Researcher: The target is a bacterial peroxidase, possibly just one domain of it, and the binder is a nanobody that sits against a largely helical surface.

Target sequence: MHDYTQAGLNPREKAIADFAVKVTRAPNTNCPDDIENLRSQGMSDRDIVSLVEIIAYYNMSTRIFESLSTIE

Starting nanobody: QVQLVESGGGSVQAGGSLRLSCAASGSSILILSAGWFRQAPGKEREGVAALNVLRGRTYYADSVKGRFTVSLDNAKNTVYLQMNSLKPEDTALYYCAADVLEISPSSTLYLHFYWGQGTQVTVSA

Backbone model:
């Protein structure tokens, strides 16, 4: 259910999804190649900065979890 | 503009099963999180189940653990709630909600939170 590899995503959508997952789950493994993968799909540097900002905002603001009693 | 449309509600006998669907309209979107909420007459809306797609985790209210399963089909941009071993106290109007990343044709990115309109589930004794 959390695995984007089985989704019918186009290459750009998949690159965005893969990057978002990696930044969220393993931020200390990010490298210049992560950025180049996004560029190869036609994303400008401004688009990439916006993506990073959205992921950071999302991870700080997880509204759905606040309504459930969970260990997260 | 994204819309969340729930379906799959209906009437079922106690012990039965239903599968709710929540389809997100639109092209070039990614669901980053999704959840199901319910509201019975005279009660406050409560969270039922949720998934955080980016973290790969699912969450359940204690009252539904082991009976309900939330999942996502990315190819269809559809969130599901499989409800098994239904009880009369599960009777409610069920809503989906989701954080959706929208990718415009110009590659501009927007993150928006949406609610569905709700689908009724009625469980008779």

How should I read the results?

Modeller: Every structure and effect is computed, with no experimental confirmation. Numbering is sequential along each chain, not an antibody scheme. Mutations are always in the binder, and each design is compared with the parent, the best so far.

Researcher: Do aspartate 99 to glutamate and leucine 109 to isoleucine, both in CDR3, disrupt association?

Modeller: No, predicted association is about the same, so the parent stays. Ile109 meets target Leu51 and Ile54 as leucine did. Glu99 only grazes target Tyr58, where aspartate rested, and binder Leu101 loses target Ile54, apparently at little cost.

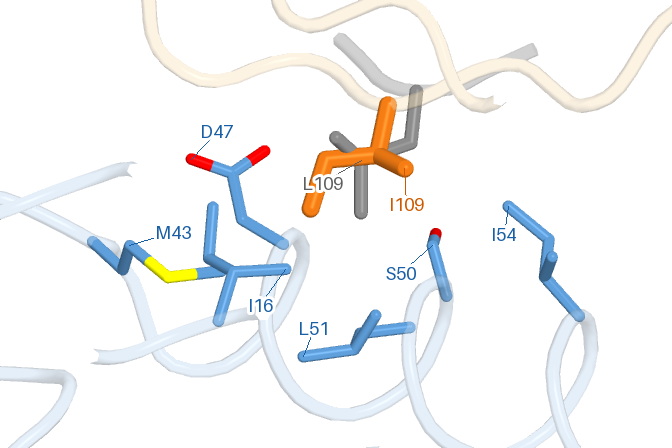
Leucine 109 to isoleucine near target Leu51 and Ile54, with the old side chain gray, the new orange and target residues blue. Only one of the repeated predictions is pictured each time, with dashes for its possible hydrogen bonds; the description keeps to bonds found in a majority of the models.

Researcher: How does isoleucine 31 to aspartate, in CDR1, compare with the parent?

Modeller: It falls short in predicted affinity. Ile31 made a backbone hydrogen bond to target Tyr4. Aspartate could in principle keep that, but the variant cannot be placed reliably, leaving the cause uncertain.

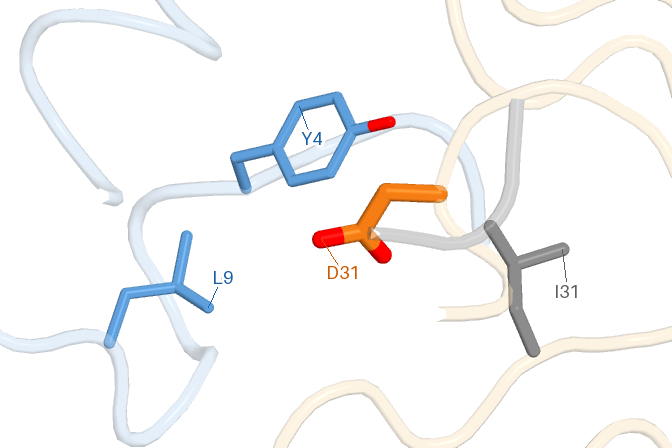
Isoleucine 31 to aspartate, overlaid on the parent's pose, near target Tyr4 and Leu9.

Researcher: Would leucine 32 to phenylalanine in CDR1, with phenylalanine 113 to leucine in CDR3, beat the parent?

Modeller: Most likely, yes, and this becomes the parent. Phe32 keeps leucine's packing and backbone hydrogen bond with target Tyr58 and also reaches target Ala20, while position 113 lets go of target Ile64. The ring may fill the space better, but neither mutation can be credited alone.

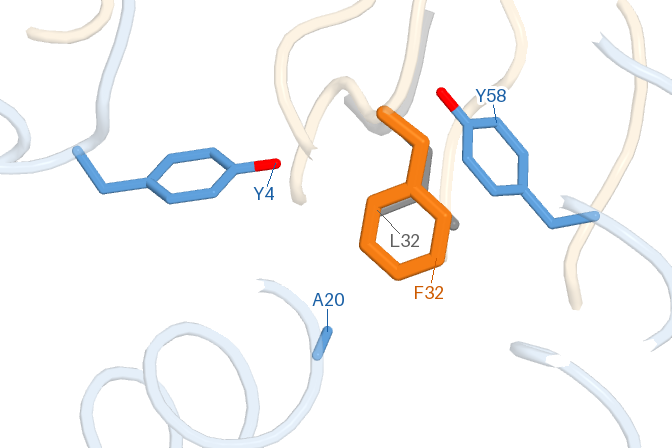
Leucine 32 to phenylalanine beside target Tyr4, Ala20 and Tyr58.

Researcher: What would you expect from leucine 51 to valine, in CDR2?

Modeller: Probably no change in binding, so it isn't kept. The shorter valine only brushes target His2, which leucine leaned on, suggesting that contact matters little.

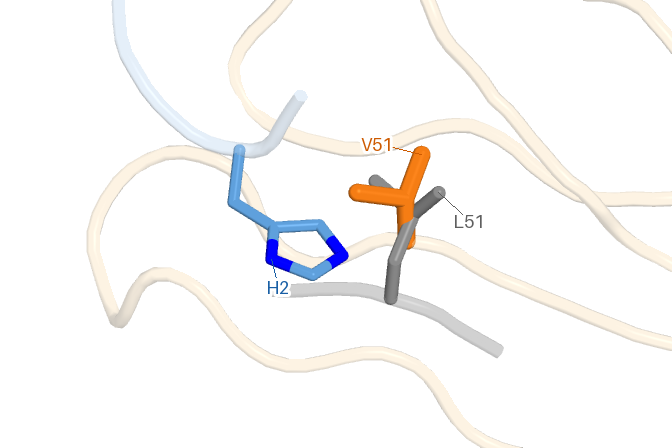
Leucine 51 to valine beside target His2.

Researcher: How does asparagine 52 to aspartate, in CDR2, alter recognition?

Modeller: Predicted recognition improves, making this the parent. Asp52 keeps the hydrogen bond and packing with target Tyr58, loses a hydrogen bond to target Thr62 and meets target Phe65. Binder Phe37 and Ala97 also reach target Ile64. A carboxylate may accept the tyrosine's hydrogen bond more strongly.

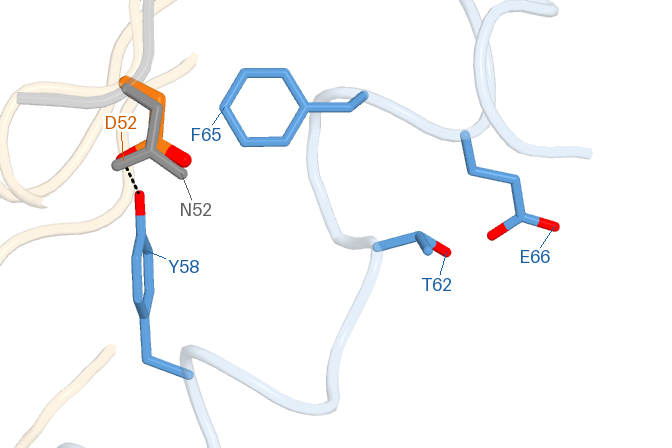
Asparagine 52 to aspartate near target Tyr58, Thr62 and Phe65.

Researcher: Say what serine 28 to methionine in CDR1 and arginine 55 to tyrosine in CDR2 do to the interaction.

Modeller: They loosen the modelled interaction greatly. Ser28's hydrogen bond to target Glu13 goes, as do Arg55's to the side chain and backbone of target Asn59. Tyrosine merely lies against target Thr24 and Asn59. Either loss could contribute.

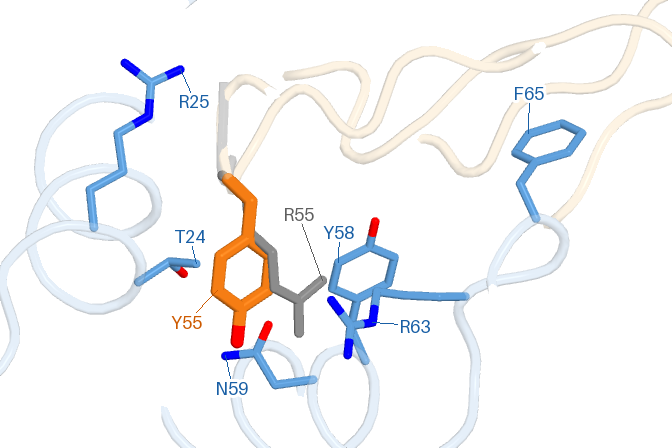
Arginine 55 to tyrosine near target Thr24 and Asn59.

Researcher: Does arginine 55 to phenylalanine alone disrupt association?

Modeller: Yes, predicted association is severely disrupted. The ring contacts target Thr24, Tyr58 and Asn59 but cannot donate hydrogen bonds. With both aromatics, packing seems a poor substitute for arginine's polar hold on target Asn59.

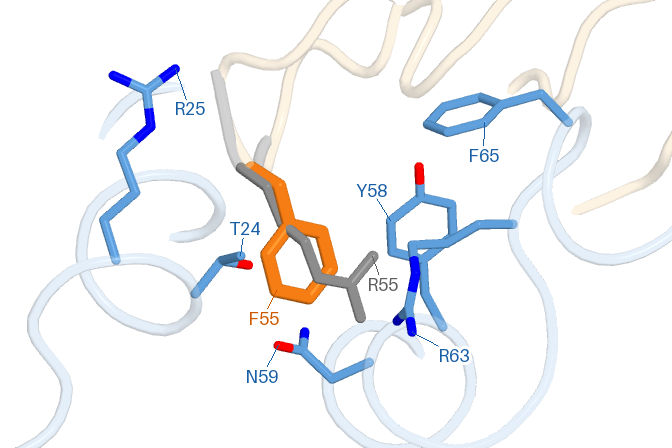
Arginine 55 to phenylalanine near target Thr24, Tyr58 and Asn59.

Researcher: How does serine 28 to alanine, with tyrosine 59 to valine in CDR2, compare?

Modeller: It falls short of the parent in predicted binding. Alanine lacks the hydroxyl that bonded to target Glu13, and valine touches target Ser69 where the tyrosine ring met target Phe65. Their shares can't be separated.

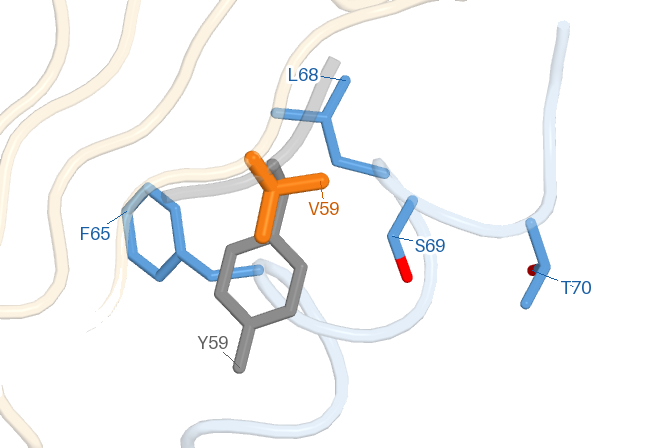
Tyrosine 59 to valine near target Phe65 and Ser69.

Researcher: Would aspartate 52 to tryptophan beat the parent?

Modeller: Probably not; it is predicted to fall far short. Tryptophan loses aspartate's hydrogen bond and only skims target Tyr58, while binder Ser33 and Ala50 lose target Phe65. Ser33 gains a hydrogen bond to target Tyr58, yet position 52 appears to need something small and polar.

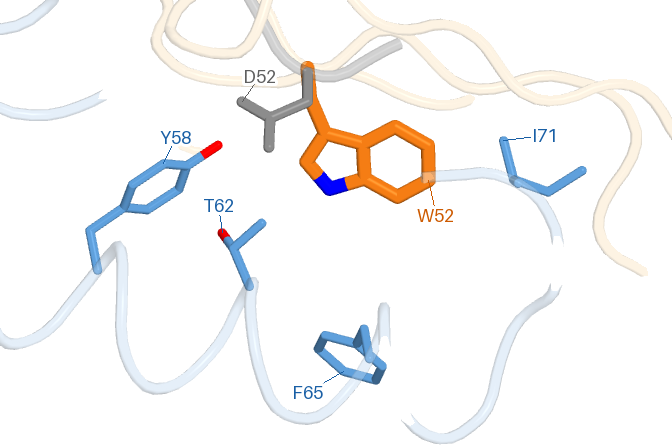
Aspartate 52 to tryptophan near target Tyr58, Thr62 and Phe65.

Researcher: What would you expect from phenylalanine 32 to tyrosine, with glycine 56 to arginine in CDR2?

Modeller: Much weaker predicted binding, with no dependable placement. Phe32 sat against target Ala20 and Tyr58, where a hydroxyl might not fit. Gly56 lay near target His2 and Arg25, where arginine could add crowding or repulsion. Both explanations are guesses.

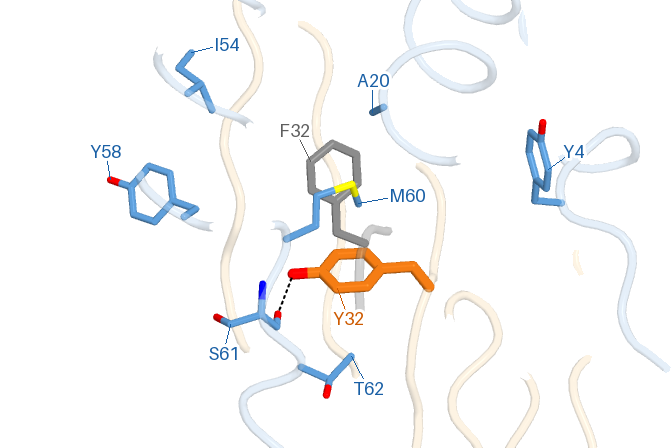
Phenylalanine 32 to tyrosine near target Ala20 and Tyr58.

Researcher: How does isoleucine 103 to arginine, in CDR3, alter recognition?

Modeller: Predicted recognition worsens sharply. Isoleucine nestled against target Glu13 and Ile16. Arginine forms a salt bridge with target Asp47 but approaches the like charge of target Arg12, and CDR1 loses hydrogen bonds to target Glu13 and Tyr4. The salt bridge apparently cannot compensate.

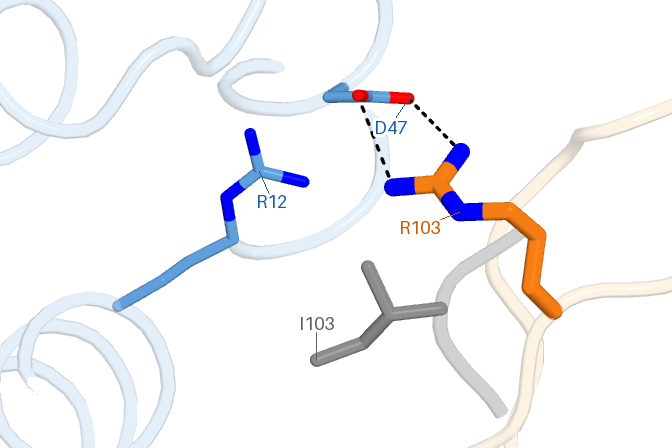
Isoleucine 103 to arginine, with the parent overlaid on the new pose, near target Arg12 and Asp47.

Researcher: Say what leucine 54 to tryptophan in CDR2 and leucine 113 to aspartate do.

Modeller: They loosen the modelled interaction drastically, leaving its geometry uncertain. Leu54 sat among target Tyr4, Ala20, Thr24 and Tyr58, and in this parent Leu113 touches target Ile64. Excess bulk at the former or charge at the latter could be responsible.

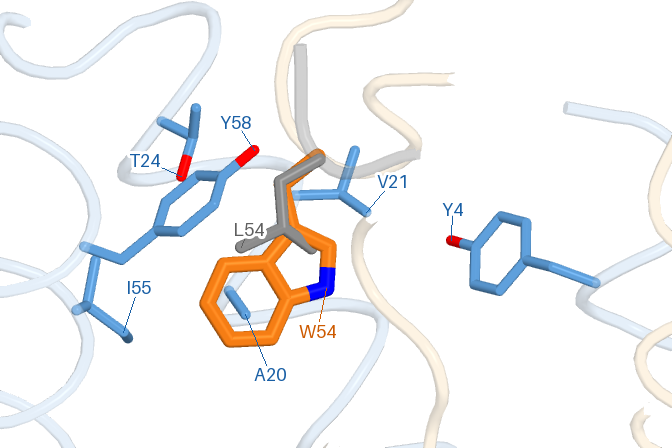
Leucine 54 to tryptophan among target Tyr4, Ala20, Thr24 and Tyr58.

Researcher: Does leucine 54 to glutamate disrupt association?

Modeller: Yes, severely in the prediction, and no trustworthy arrangement emerges. Burying a carboxylate in leucine's largely nonpolar pocket would probably be costly, even with target Arg25 nearby.

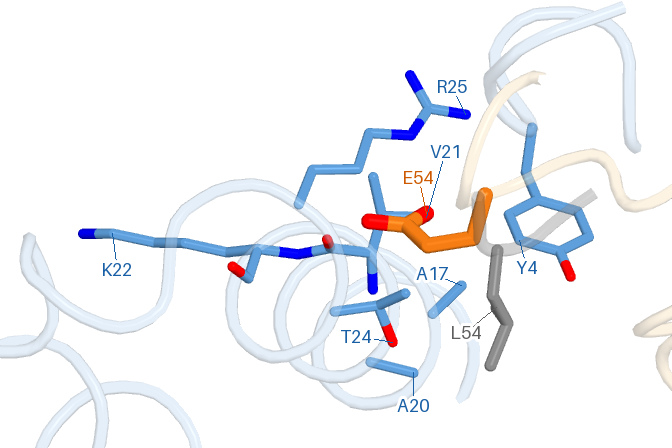
Leucine 54 to glutamate, overlaid on the parent's pose, near target Ala20, Thr24 and Arg25.

Researcher: How does aspartate 99 to arginine compare with the parent?

Modeller: It outperforms it in predicted affinity and becomes the new parent. Arg99 keeps contact with target Tyr58 but gives up target Ile64 and a salt bridge to target Arg63. Arginine can lie favorably against aromatic rings, but the contacts don't explain the gain.

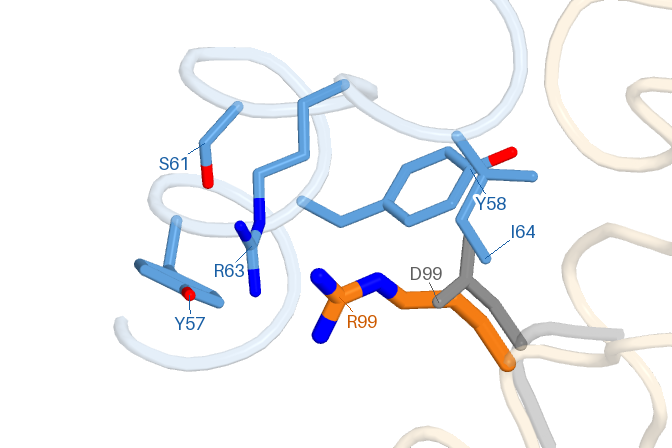
Aspartate 99 to arginine near target Tyr58, Arg63 and Ile64.

Researcher: Would leucine 54 to phenylalanine beat that parent?

Modeller: Probably not; its predicted binding is far weaker. The backbone hydrogen bond to target Arg25 survives, but the ring trades target Tyr4, Thr24 and Tyr58 for Ala17 and Val21. CDR1 also loses contacts with target Tyr4 and Glu13. Taken together, the mutations here suggest shape matters as well as hydrophobicity.

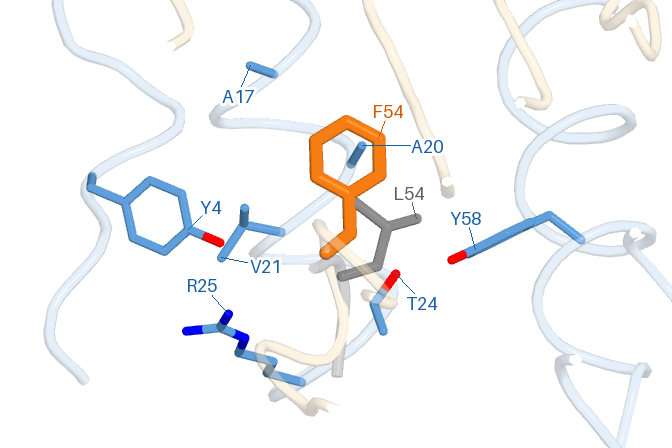
Leucine 54 to phenylalanine near target Ala17, Ala20 and Val21.

Researcher: What would you expect from threonine 108 to serine, in CDR3?

Modeller: Probably no effect on binding, and the parent stays. Neither residue makes lasting contact with the target, so the lost methyl seems dispensable.

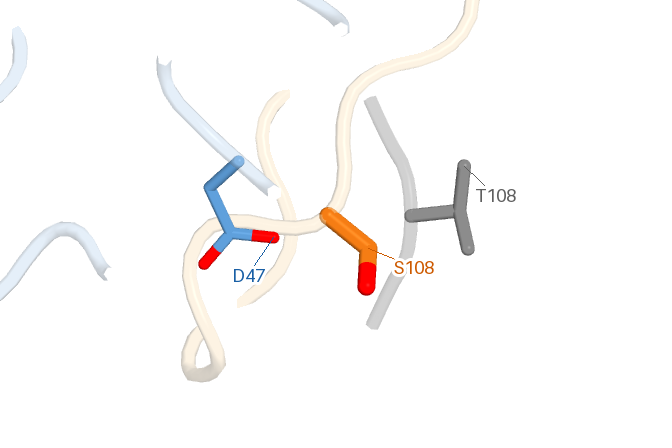
Threonine 108 to serine near target Asp47.

Researcher: How does arginine 57 to lysine, in CDR2, alter recognition?

Modeller: Predicted recognition is essentially unchanged, so it isn't carried forward. The charge is conserved, and neither side chain engages the target consistently. Binder Leu51 and Arg99 pick up target His2 and Glu72, respectively, without evident benefit.

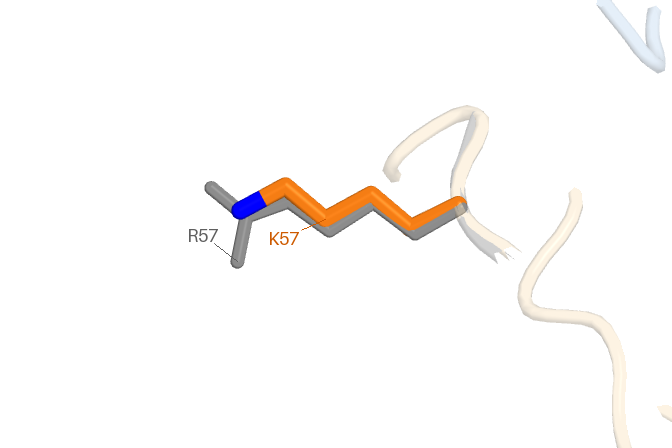
Arginine 57 to lysine, with no target residue close enough to draw.

Researcher: Say what arginine 57 to lysine does alongside tyrosine 110 to arginine in CDR3.

Modeller: Nothing notable; the modelled interaction holds, and the parent stays. Lys57 remains unengaged, and Arg110 just grazes target Ile54, where tyrosine had no lasting contact. Both positions look peripheral.

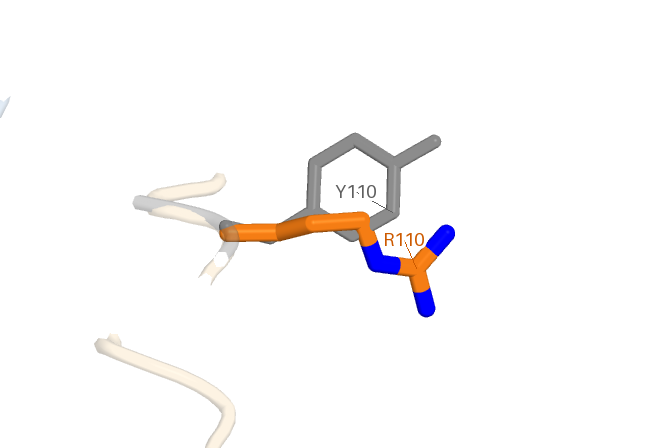
Tyrosine 110 to arginine, with no target residue close enough to draw.

Researcher: Which design is best overall?

Modeller: The one combining leucine 32 to phenylalanine, asparagine 52 to aspartate, aspartate 99 to arginine and phenylalanine 113 to leucine. It is predicted to bind far better than the start, with moderate confidence in its interface.

Its sequence: QVQLVESGGGSVQAGGSLRLSCAASGSSILIFSAGWFRQAPGKEREGVAALDVLRGRTYYADSVKGRFTVSLDNAKNTVYLQMNSLKPEDTALYYCAARVLEISPSSTLYLHLYWGQGTQVTVSA

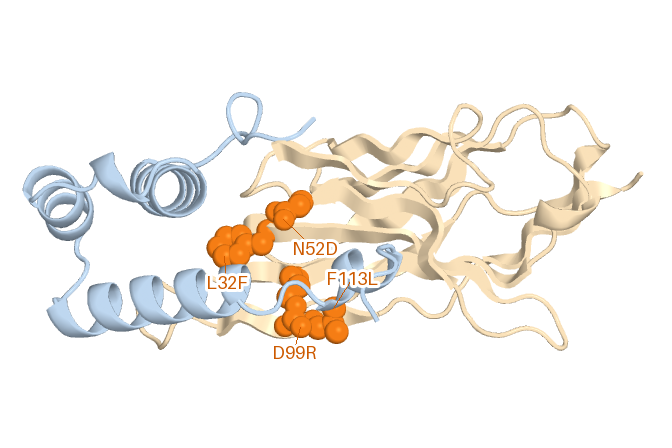
The whole final complex, with the target pale blue, the binder pale orange and side chains that differ from the start as orange spheres.

Researcher: What does this target want from a binder?

Modeller: The predictions favor surrounding target Tyr58 with binder Phe32, a small hydrogen-bond acceptor such as Asp52, Leu54 and Arg99. They favor leucine's shape at 54, Arg55 for hydrogen bonds to target Asn59, and nonpolar Ile103 against target Ile16. Binder Ile31 beside target Tyr4 is worth keeping, as are Ser28 and Tyr59, though those two were changed only in combinations.

Binder positions 51, 57, 108 and 110 appear tolerant of the substitutions tried. The predictions argue against aspartate at 31, bulk at 52, rings or a negative charge at 54, aromatics at 55, and arginine at 103, where it approaches target Arg12.